Scientist: The target is a SAF domain-containing protein from Nocardiopsaceae.

Target sequence: MRVINLTPHEVRVVDEEARVIRTWPSAPRPARVEAARVPLRDLDGIPLMAERRTRAANLPEPRAGVWFIVSSVVSSAHPERGDLLVPSDLVRDGRGVVTACRSFVVVSDSVCGARPLPLASTAPG

Starting nanobody, numbered sequentially along the chain: QVQLQESGGGLVQAGGSLRLSCAASGSILSLYRVTWYRQAPGKQREWVATMLPSGTTDYASSVEGRFTLSRDNAKNTVYLQMNSLKPEDTAVYYCNLSRGPDLYWGQGTQVTVSS

Predicted starting complex, target first:
């Protein structure tokens, strides 16, 4: 399996002791959501802008055996993709700057909203 | 090995309808995200619609309200019903099955909408 980091920053995964498990450098053309902003009427002197978000630029088509690391905004713009990893459980320094993550989130095909799980082994006898 | 066969394309006049089929063999189709893409000549392939294993569907804004996905588990087939067709819908339509990094493509079926 191959992992390609399409975020604009190095992705660093650490364990609970903050030791680096893996690092992926940013690819040359990070994926990004294109947005256009159109002015609207102001709200009591505060400019309001309509934002029209399109599909991500620079997001390659799915490739067999490849995971792509992307931002949550890119992942959300592409509900058809099951091959996207979003850095999660972020680690921040004292100034609030993200320096690492502890996990990836993948949109699961089998998890759609909240659903009750049946009790397993309700009668263990 | 999973194999996909698209069918149902053809020539139709604007305002008409077509139903595309994506039949799978070698695995159970309902375990996968089933996605239709299309590619017009000289353009990049674009996303059209996706059905999740749960049956939840989502559509590109350009086709929402006109195209409908459905699934027949007994035939292991997903359908794309295309109504109110426009010349800009002209493209080769591709079916894709995916689950994580595992994916399979069909060969495509041509849809041509004349004005």
């Amino acid at each position: 399996m191959r992992v390609i980091n399409l975020t604009p920053h190095e992705v660093r995964v650490v364990d609970e002791e903050a030791r680096v498990i893996r690092t992926w450098p940013s690819a040359p053309r990070p994926a990004r959501v294109e947005a256009a902003r159109v002015p609207l009427r102001d709200l009591d002197g505060i400019p309001l802008m309509a934002e029209r978000r399109t599909r991500a630029a620079n997001l390659p088509e799915p490739r067999a055996g490849v995971w792509f690391i992307v931002s949550s905004v890119v992942s959300s713009a592409h509900p058809e993709r099951g091959d996207l990893l979003v850095p999660s459980d972020l680690v921040r320094d004292g100034r609030g700057v993200v320096t690492a993550c502890r996990s990836f989130v993948v949109v699961s095909d089998s998890v759609c909203g909240a659903r009750p799980l049946p009790l397993a082994s309700t009668a263990p006898g | 090995q999973v194999q996909l066969q698209e069918s149902g394309g053809g020539l139709v006049q604007a305002g008409g309808s077509l139903r595309l089929s994506c039949a799978a063999s070698g695995s159970i189709l309902s375990l996968y995200r089933v996605t239709w893409y299309r590619q017009a000549p000289g353009k990049q392939r674009e996303w059209v619609a996706t059905m999740l294993p749960s049956g939840t569907t989502d559509y590109a804004s350009s086709v929402e309200g006109r195209f409908t996905l459905s699934r027949d588990n007994a035939k292991n087939t997903v359908y794309l019903q295309m109504n109110s067709l426009k010349p800009e819908d002209t493209a080769v339509y591709y079916c894709n099955l995916s689950r994580g990094p595992d994916l399979y493509w069909g060969q495509g079926t041509q849809v041509t909408v004349s004005s």

Every structure and outcome here comes from a model's predictions, and none from an experiment.

Scientist: What does P53I/G100R do to the nanobody?

Colleague: The mutant is far less likely to bind than the start, by the model, and cannot be placed reliably. In the starting design, P53 in CDR2 rests against target D109, and G100 in CDR3 grazes target W67, G82 and D83. Arginine may be too bulky there, but either substitution could be responsible.

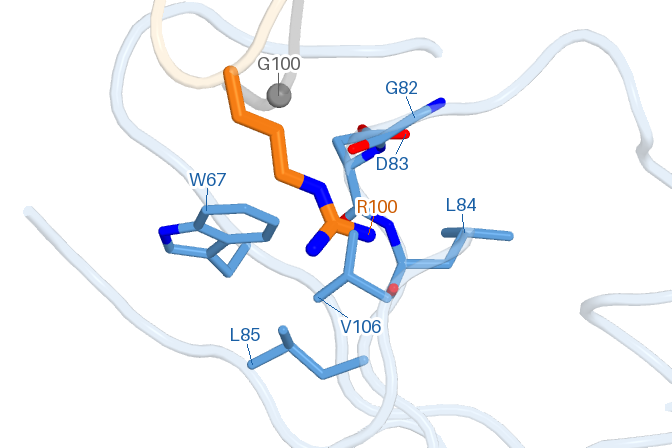
G100R overlaid on the earlier pose near target W67, G82 and D83, with the old side chain gray, the new one orange and the target blue. Each close-up shows one of several predicted models, with close polar atoms joined by dashes; the description keeps to bonds found in a majority of the models.

Scientist: And R33K/S54V, in CDR1 and CDR2?

Colleague: Binding becomes far less likely, and the model settles on no pose. The binder's R33 lies against target R81 and G82 and forms a salt bridge with D109, while its S54 skims target D109 and C112. Lysine keeps the charge with less reach, and valine lacks serine's hydroxyl, but their effects can't be separated.

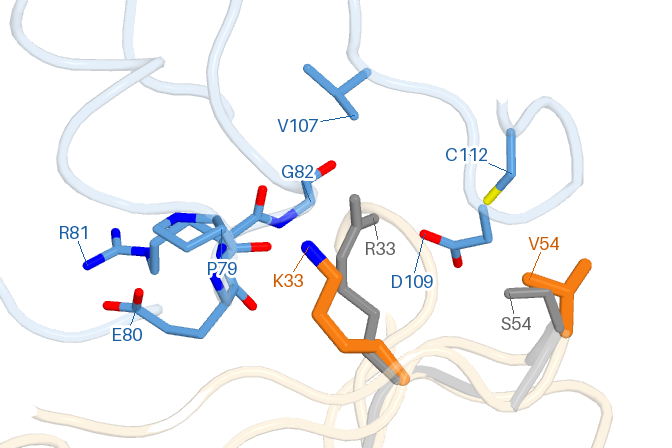
R33K/S54V overlaid on the earlier pose near target R81, G82, D109 and C112.

Scientist: How about T56R/S98N?

Colleague: The model finds it more likely to bind, so it becomes the best design so far. In CDR3, S98 only brushes target E80, whereas N98 meets target G82 and hydrogen-bonds to its backbone. The binder's R33 also gains a bond to the backbone of target P79. Position 56 in CDR2 makes no lasting contact either way, which points to the longer amide of N98, though this pair doesn't isolate it.

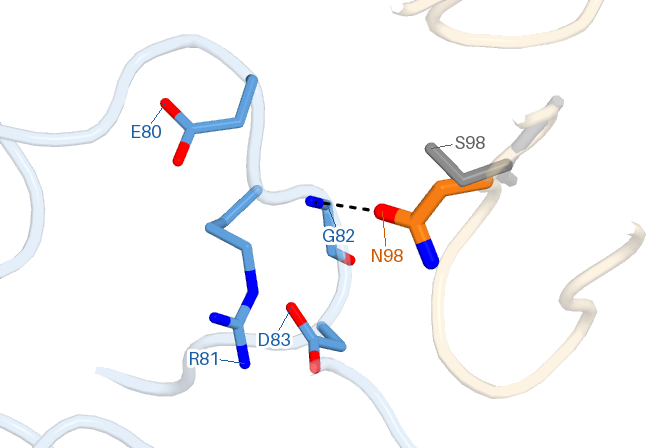
S98N beside target E80, R81, G82 and D83.

Scientist: With those carried forward, what about R33F?

Colleague: It is about as likely to bind, by the model, and isn't kept. Phenylalanine preserves arginine's packing against target E80, R81 and G82 but gives up hydrogen bonds to the backbone of target P79 and V107. The binder's D58 also leaves P79. Covering this surface may matter more than charge does.

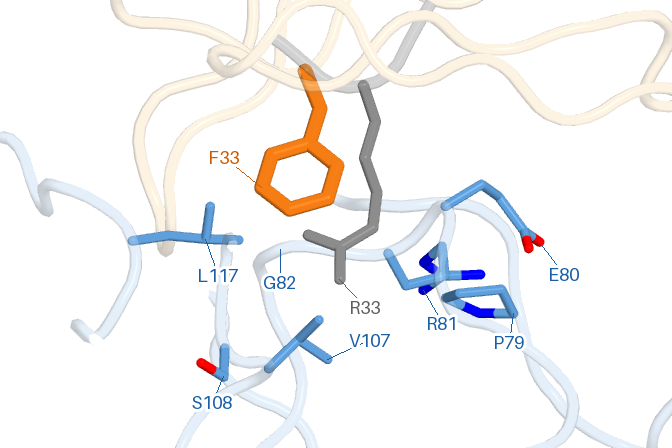
R33F beside target P79, E80, R81, G82 and V107.

Scientist: What happens with S54W?

Colleague: Predicted binding is less likely. In the best design so far, S54 hydrogen-bonds to target D109 through both side chain and backbone. Tryptophan spreads across target S108, D109, V111 and C112 but loses those bonds. The extra surface apparently doesn't repay the loss of a small donor beside an acid.

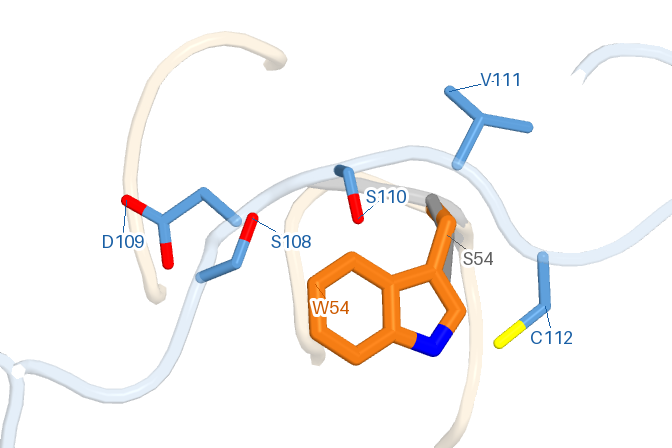
S54W beside target S108, D109, V111 and C112.

Scientist: And R33F/G55P?

Colleague: This mutant is less likely to bind, by the model. F33 makes the same contacts as it does alone, where it is neutral, so suspicion falls on P55. Neither glycine nor proline there holds a contact with the target. Proline may restrict a backbone shape that CDR2 needs.

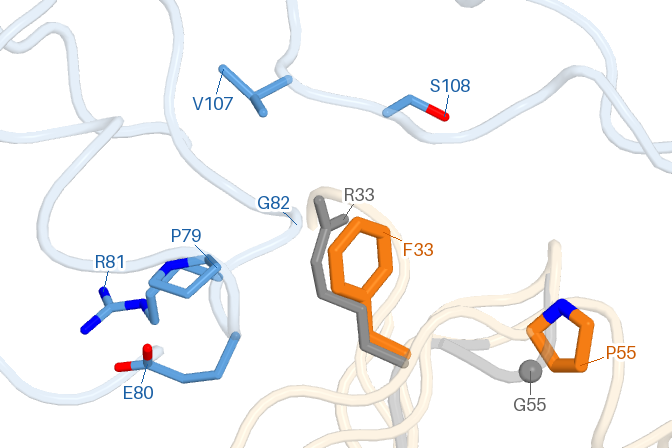
R33F/G55P, with target P79, E80, R81, G82 and V107.

Scientist: What does T50R/G100V give?

Colleague: A design the model rates far less likely to bind, with no dependable pose. T50 in CDR2 sits against target E80, and the binder's G100 now shares a backbone-to-backbone hydrogen bond with target G82. Arginine might complement the glutamate's charge, but both substitutions add bulk at close contacts, and either could disrupt the fit.

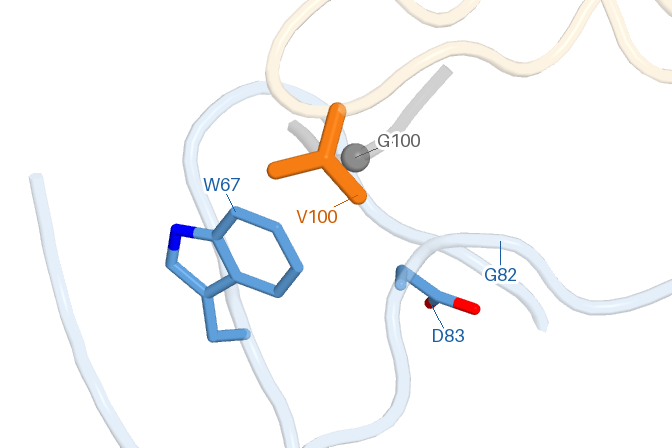
G100V overlaid on the earlier pose near target W67, G82 and D83.

Scientist: What about N98D?

Colleague: Far less likely to bind, says the model, which loses any clear pose. Aspartate has nearly asparagine's shape but lacks the amide that can donate a hydrogen bond to the backbone of target G82. It also brings a negative charge near target E80 and D83, so repulsion probably adds to the cost.

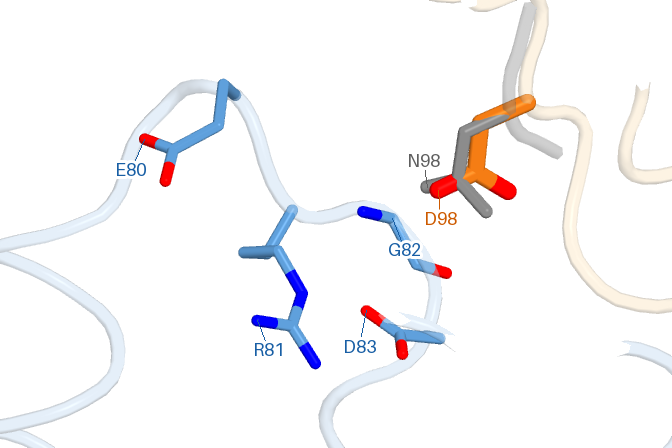
N98D overlaid on the earlier pose near target E80, R81, G82 and D83.

Scientist: Further along CDR3, how does L103T fare?

Colleague: It is more likely to bind, by the model, and becomes the best design so far. Leucine touches target P62, R63 and A64, and threonine only P62. However, the binder's N98 gains packing and a backbone hydrogen bond at target D83, and framework R45 settles against target E61, although binder D58 leaves target P79. The smaller residue may let its neighbours sit better.

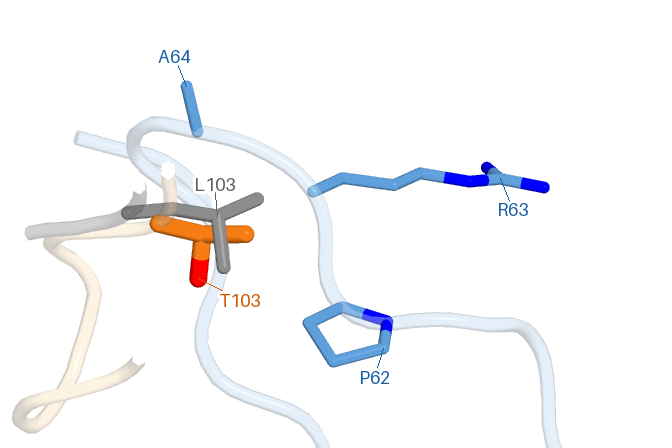
L103T beside target P62, R63 and A64.

Scientist: From there, what about P101A/T103L?

Colleague: The model makes binding less likely. The binder's A101 keeps proline's backbone bond with target G65 and its contact with W67, but loses target M1. L103 regains target R63 and A64, while binder N98 loses its D83 contacts and its packing against G82. Restoring leucine undoes the previous gain, so alanine's share is uncertain.

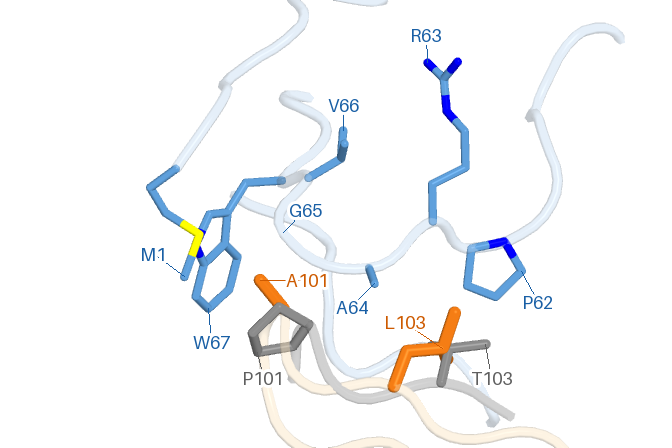
P101A/T103L beside target M1, P62, R63, A64, G65 and W67.

Scientist: And P53N on its own?

Colleague: The predicted chance of binding is essentially unchanged, so proline stays. P53 makes only glancing contact with target D109 in this design, while N53 lies against it and hydrogen-bonds through its backbone, which proline cannot do. Perhaps lost rigidity offsets the new bond.

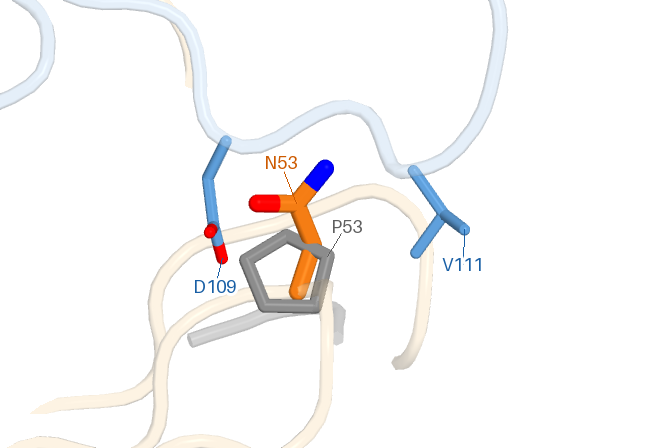
P53N beside target D109 and V111.

Scientist: What does N98K do?

Colleague: It leaves the nanobody far less likely to bind, by the model, with no trustworthy placement. N98 fits against target G82 and D83 and bonds to the backbone of both. Lysine offers a positive charge near acids, but is probably too long to reproduce that fit. With aspartate also doing badly, the position seems to need a particular donor geometry more than a charge.

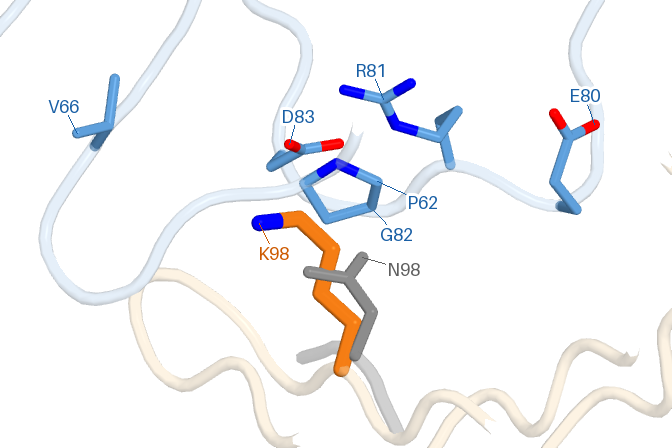
N98K overlaid on the earlier pose near target E80, R81, G82 and D83.

Scientist: Back in CDR2, what about L52F?

Colleague: Binding is more likely, by the model, and F52 joins the best design so far. Leucine hardly reaches target P79, whereas phenylalanine contacts P79, E80 and D109. Aromatic rings sit well against proline and the carbon portions of acidic side chains, so it plausibly fills space that leucine leaves open.

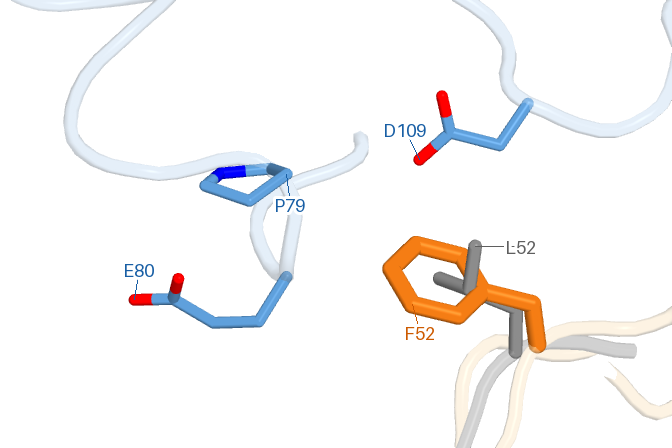
L52F beside target P79, E80 and D109.

Scientist: With F52 in place, how does T103L compare?

Colleague: The model judges it less likely to bind. Both residues touch target P62 and R63 here, so leucine adds no new partner. Meanwhile binder N98 again loses its hold on target D83, and framework W105 comes away from target E61. Leucine's shape seems to unsettle the surrounding contacts.

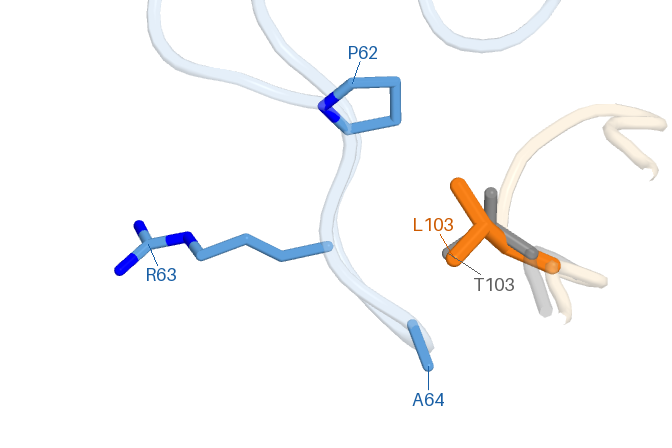
T103L beside target P62, R63 and A64.

Scientist: And T103I?

Colleague: That mutant is more likely to bind, by the model, making it the best design so far. Isoleucine adds target A64 to P62 and R63. The binder's N98 trades its packing and backbone bond at target D83 for a bond to that side chain. Leucine can reach the same three residues, so coverage alone doesn't explain it. Isoleucine and threonine both branch at the beta carbon, which may suit this stretch of backbone, and isoleucine adds nonpolar surface.

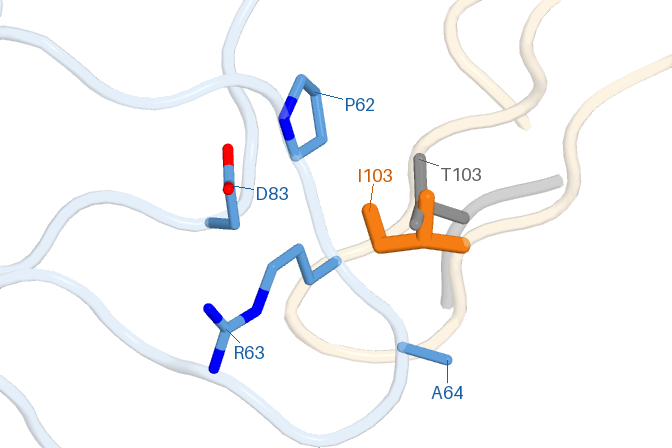
T103I beside target P62, R63, A64 and D83.

Scientist: What happens with G100Q?

Colleague: By the model, it is far less likely to bind. Glutamine bonds to the backbone of target R63, G65 and V66 and touches W67 and D83. But glycine's backbone bond to target G82 disappears, and binder P101 loses its packing against G65 and W67. The side chain seems to win its contacts by displacing the loop.

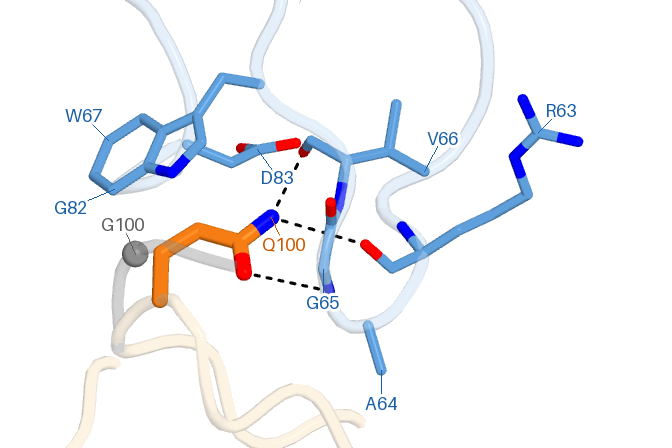
G100Q among target R63, G65, V66, W67, G82 and D83.

Scientist: What about N98S?

Colleague: Predicted binding becomes far less likely. Serine only skims target G82 and D83, losing asparagine's hydrogen bonds to both, presumably because it is too short. A new bond from binder R33 to the backbone of target E80 doesn't compensate. This isolates position 98 and supports N98 as the useful part of T56R/S98N.

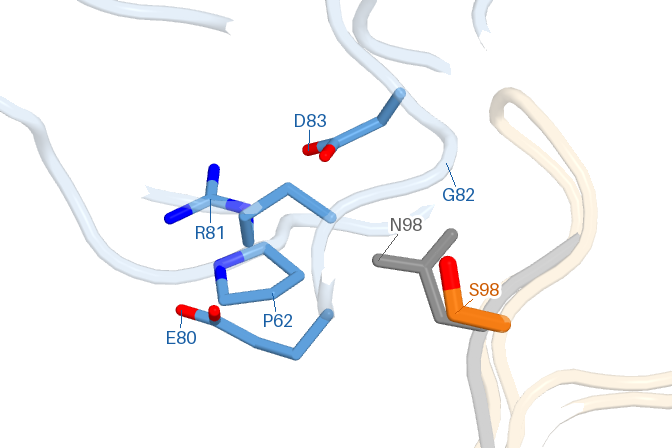
N98S beside target E80, G82 and D83.

Scientist: And G100N?

Colleague: It is less likely to bind, by the model, though the drop is smaller than with glutamine. Asparagine bonds to the backbone of target G65 and V66 and touches W67 and D83. Yet binder positions 98 and 100 both lose their bonds to target G82, and P101 again loses packing against target G65 and W67. Even this shorter side chain appears to crowd the loop.

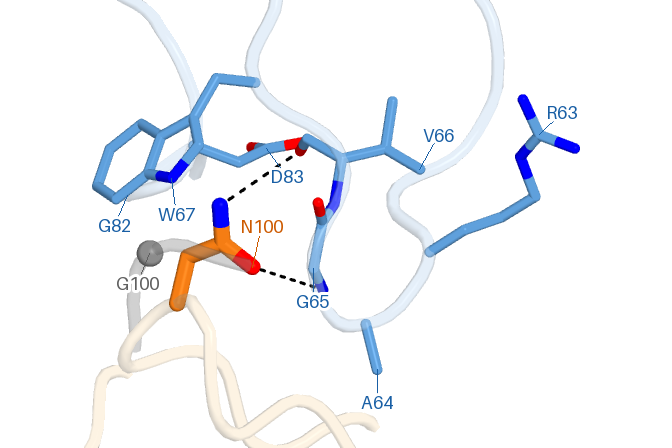
G100N among target G65, V66, W67, G82 and D83.

Scientist: Which design comes out best overall?

Colleague: The one carrying L52F/T56R/S98N/L103I. By the model, it is far more likely to bind than the start, and its interface is predicted with confidence.

Final sequence: QVQLQESGGGLVQAGGSLRLSCAASGSILSLYRVTWYRQAPGKQREWVATMFPSGRTDYASSVEGRFTLSRDNAKNTVYLQMNSLKPEDTAVYYCNLNRGPDIYWGQGTQVTVSS

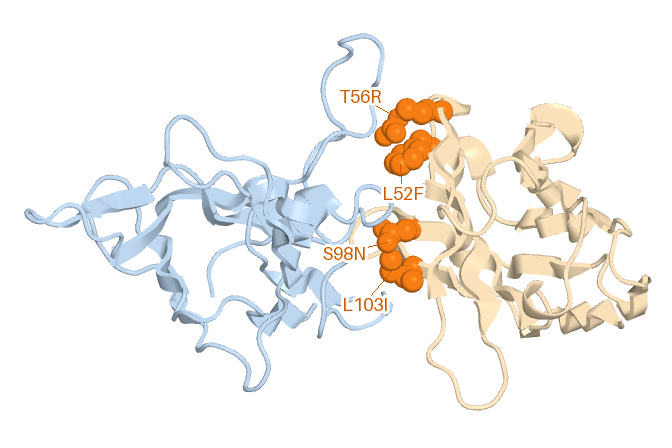
The whole final complex, with the target pale blue, the binder pale orange and the side chains that differ from the start as orange spheres.

Scientist: So what does this target want from a binder?

Colleague: The predictions favor a close fit along target P79 to D83, with hydrogen bonds to its exposed backbone. On the binder, that means a neutral amide at 98, glycine at 100, an aromatic ring at 52, and a large residue at 33, where arginine and phenylalanine do equally well. Against target M1 and P62 to W67, they favor a beta-branched residue at 103, preferably isoleucine, alongside the retained P101. Binder R45 pairs with target E61, W47 and T50 meet target E80, and W105 meets target P62, though none of these is varied alone.

The predictions argue against a charged or shorter residue at 98, side chains at 100, leucine at 103, tryptophan at 54 and probably proline at 55. Extra contacts tend to help only when the existing fit around target G82, D83 and D109 survives.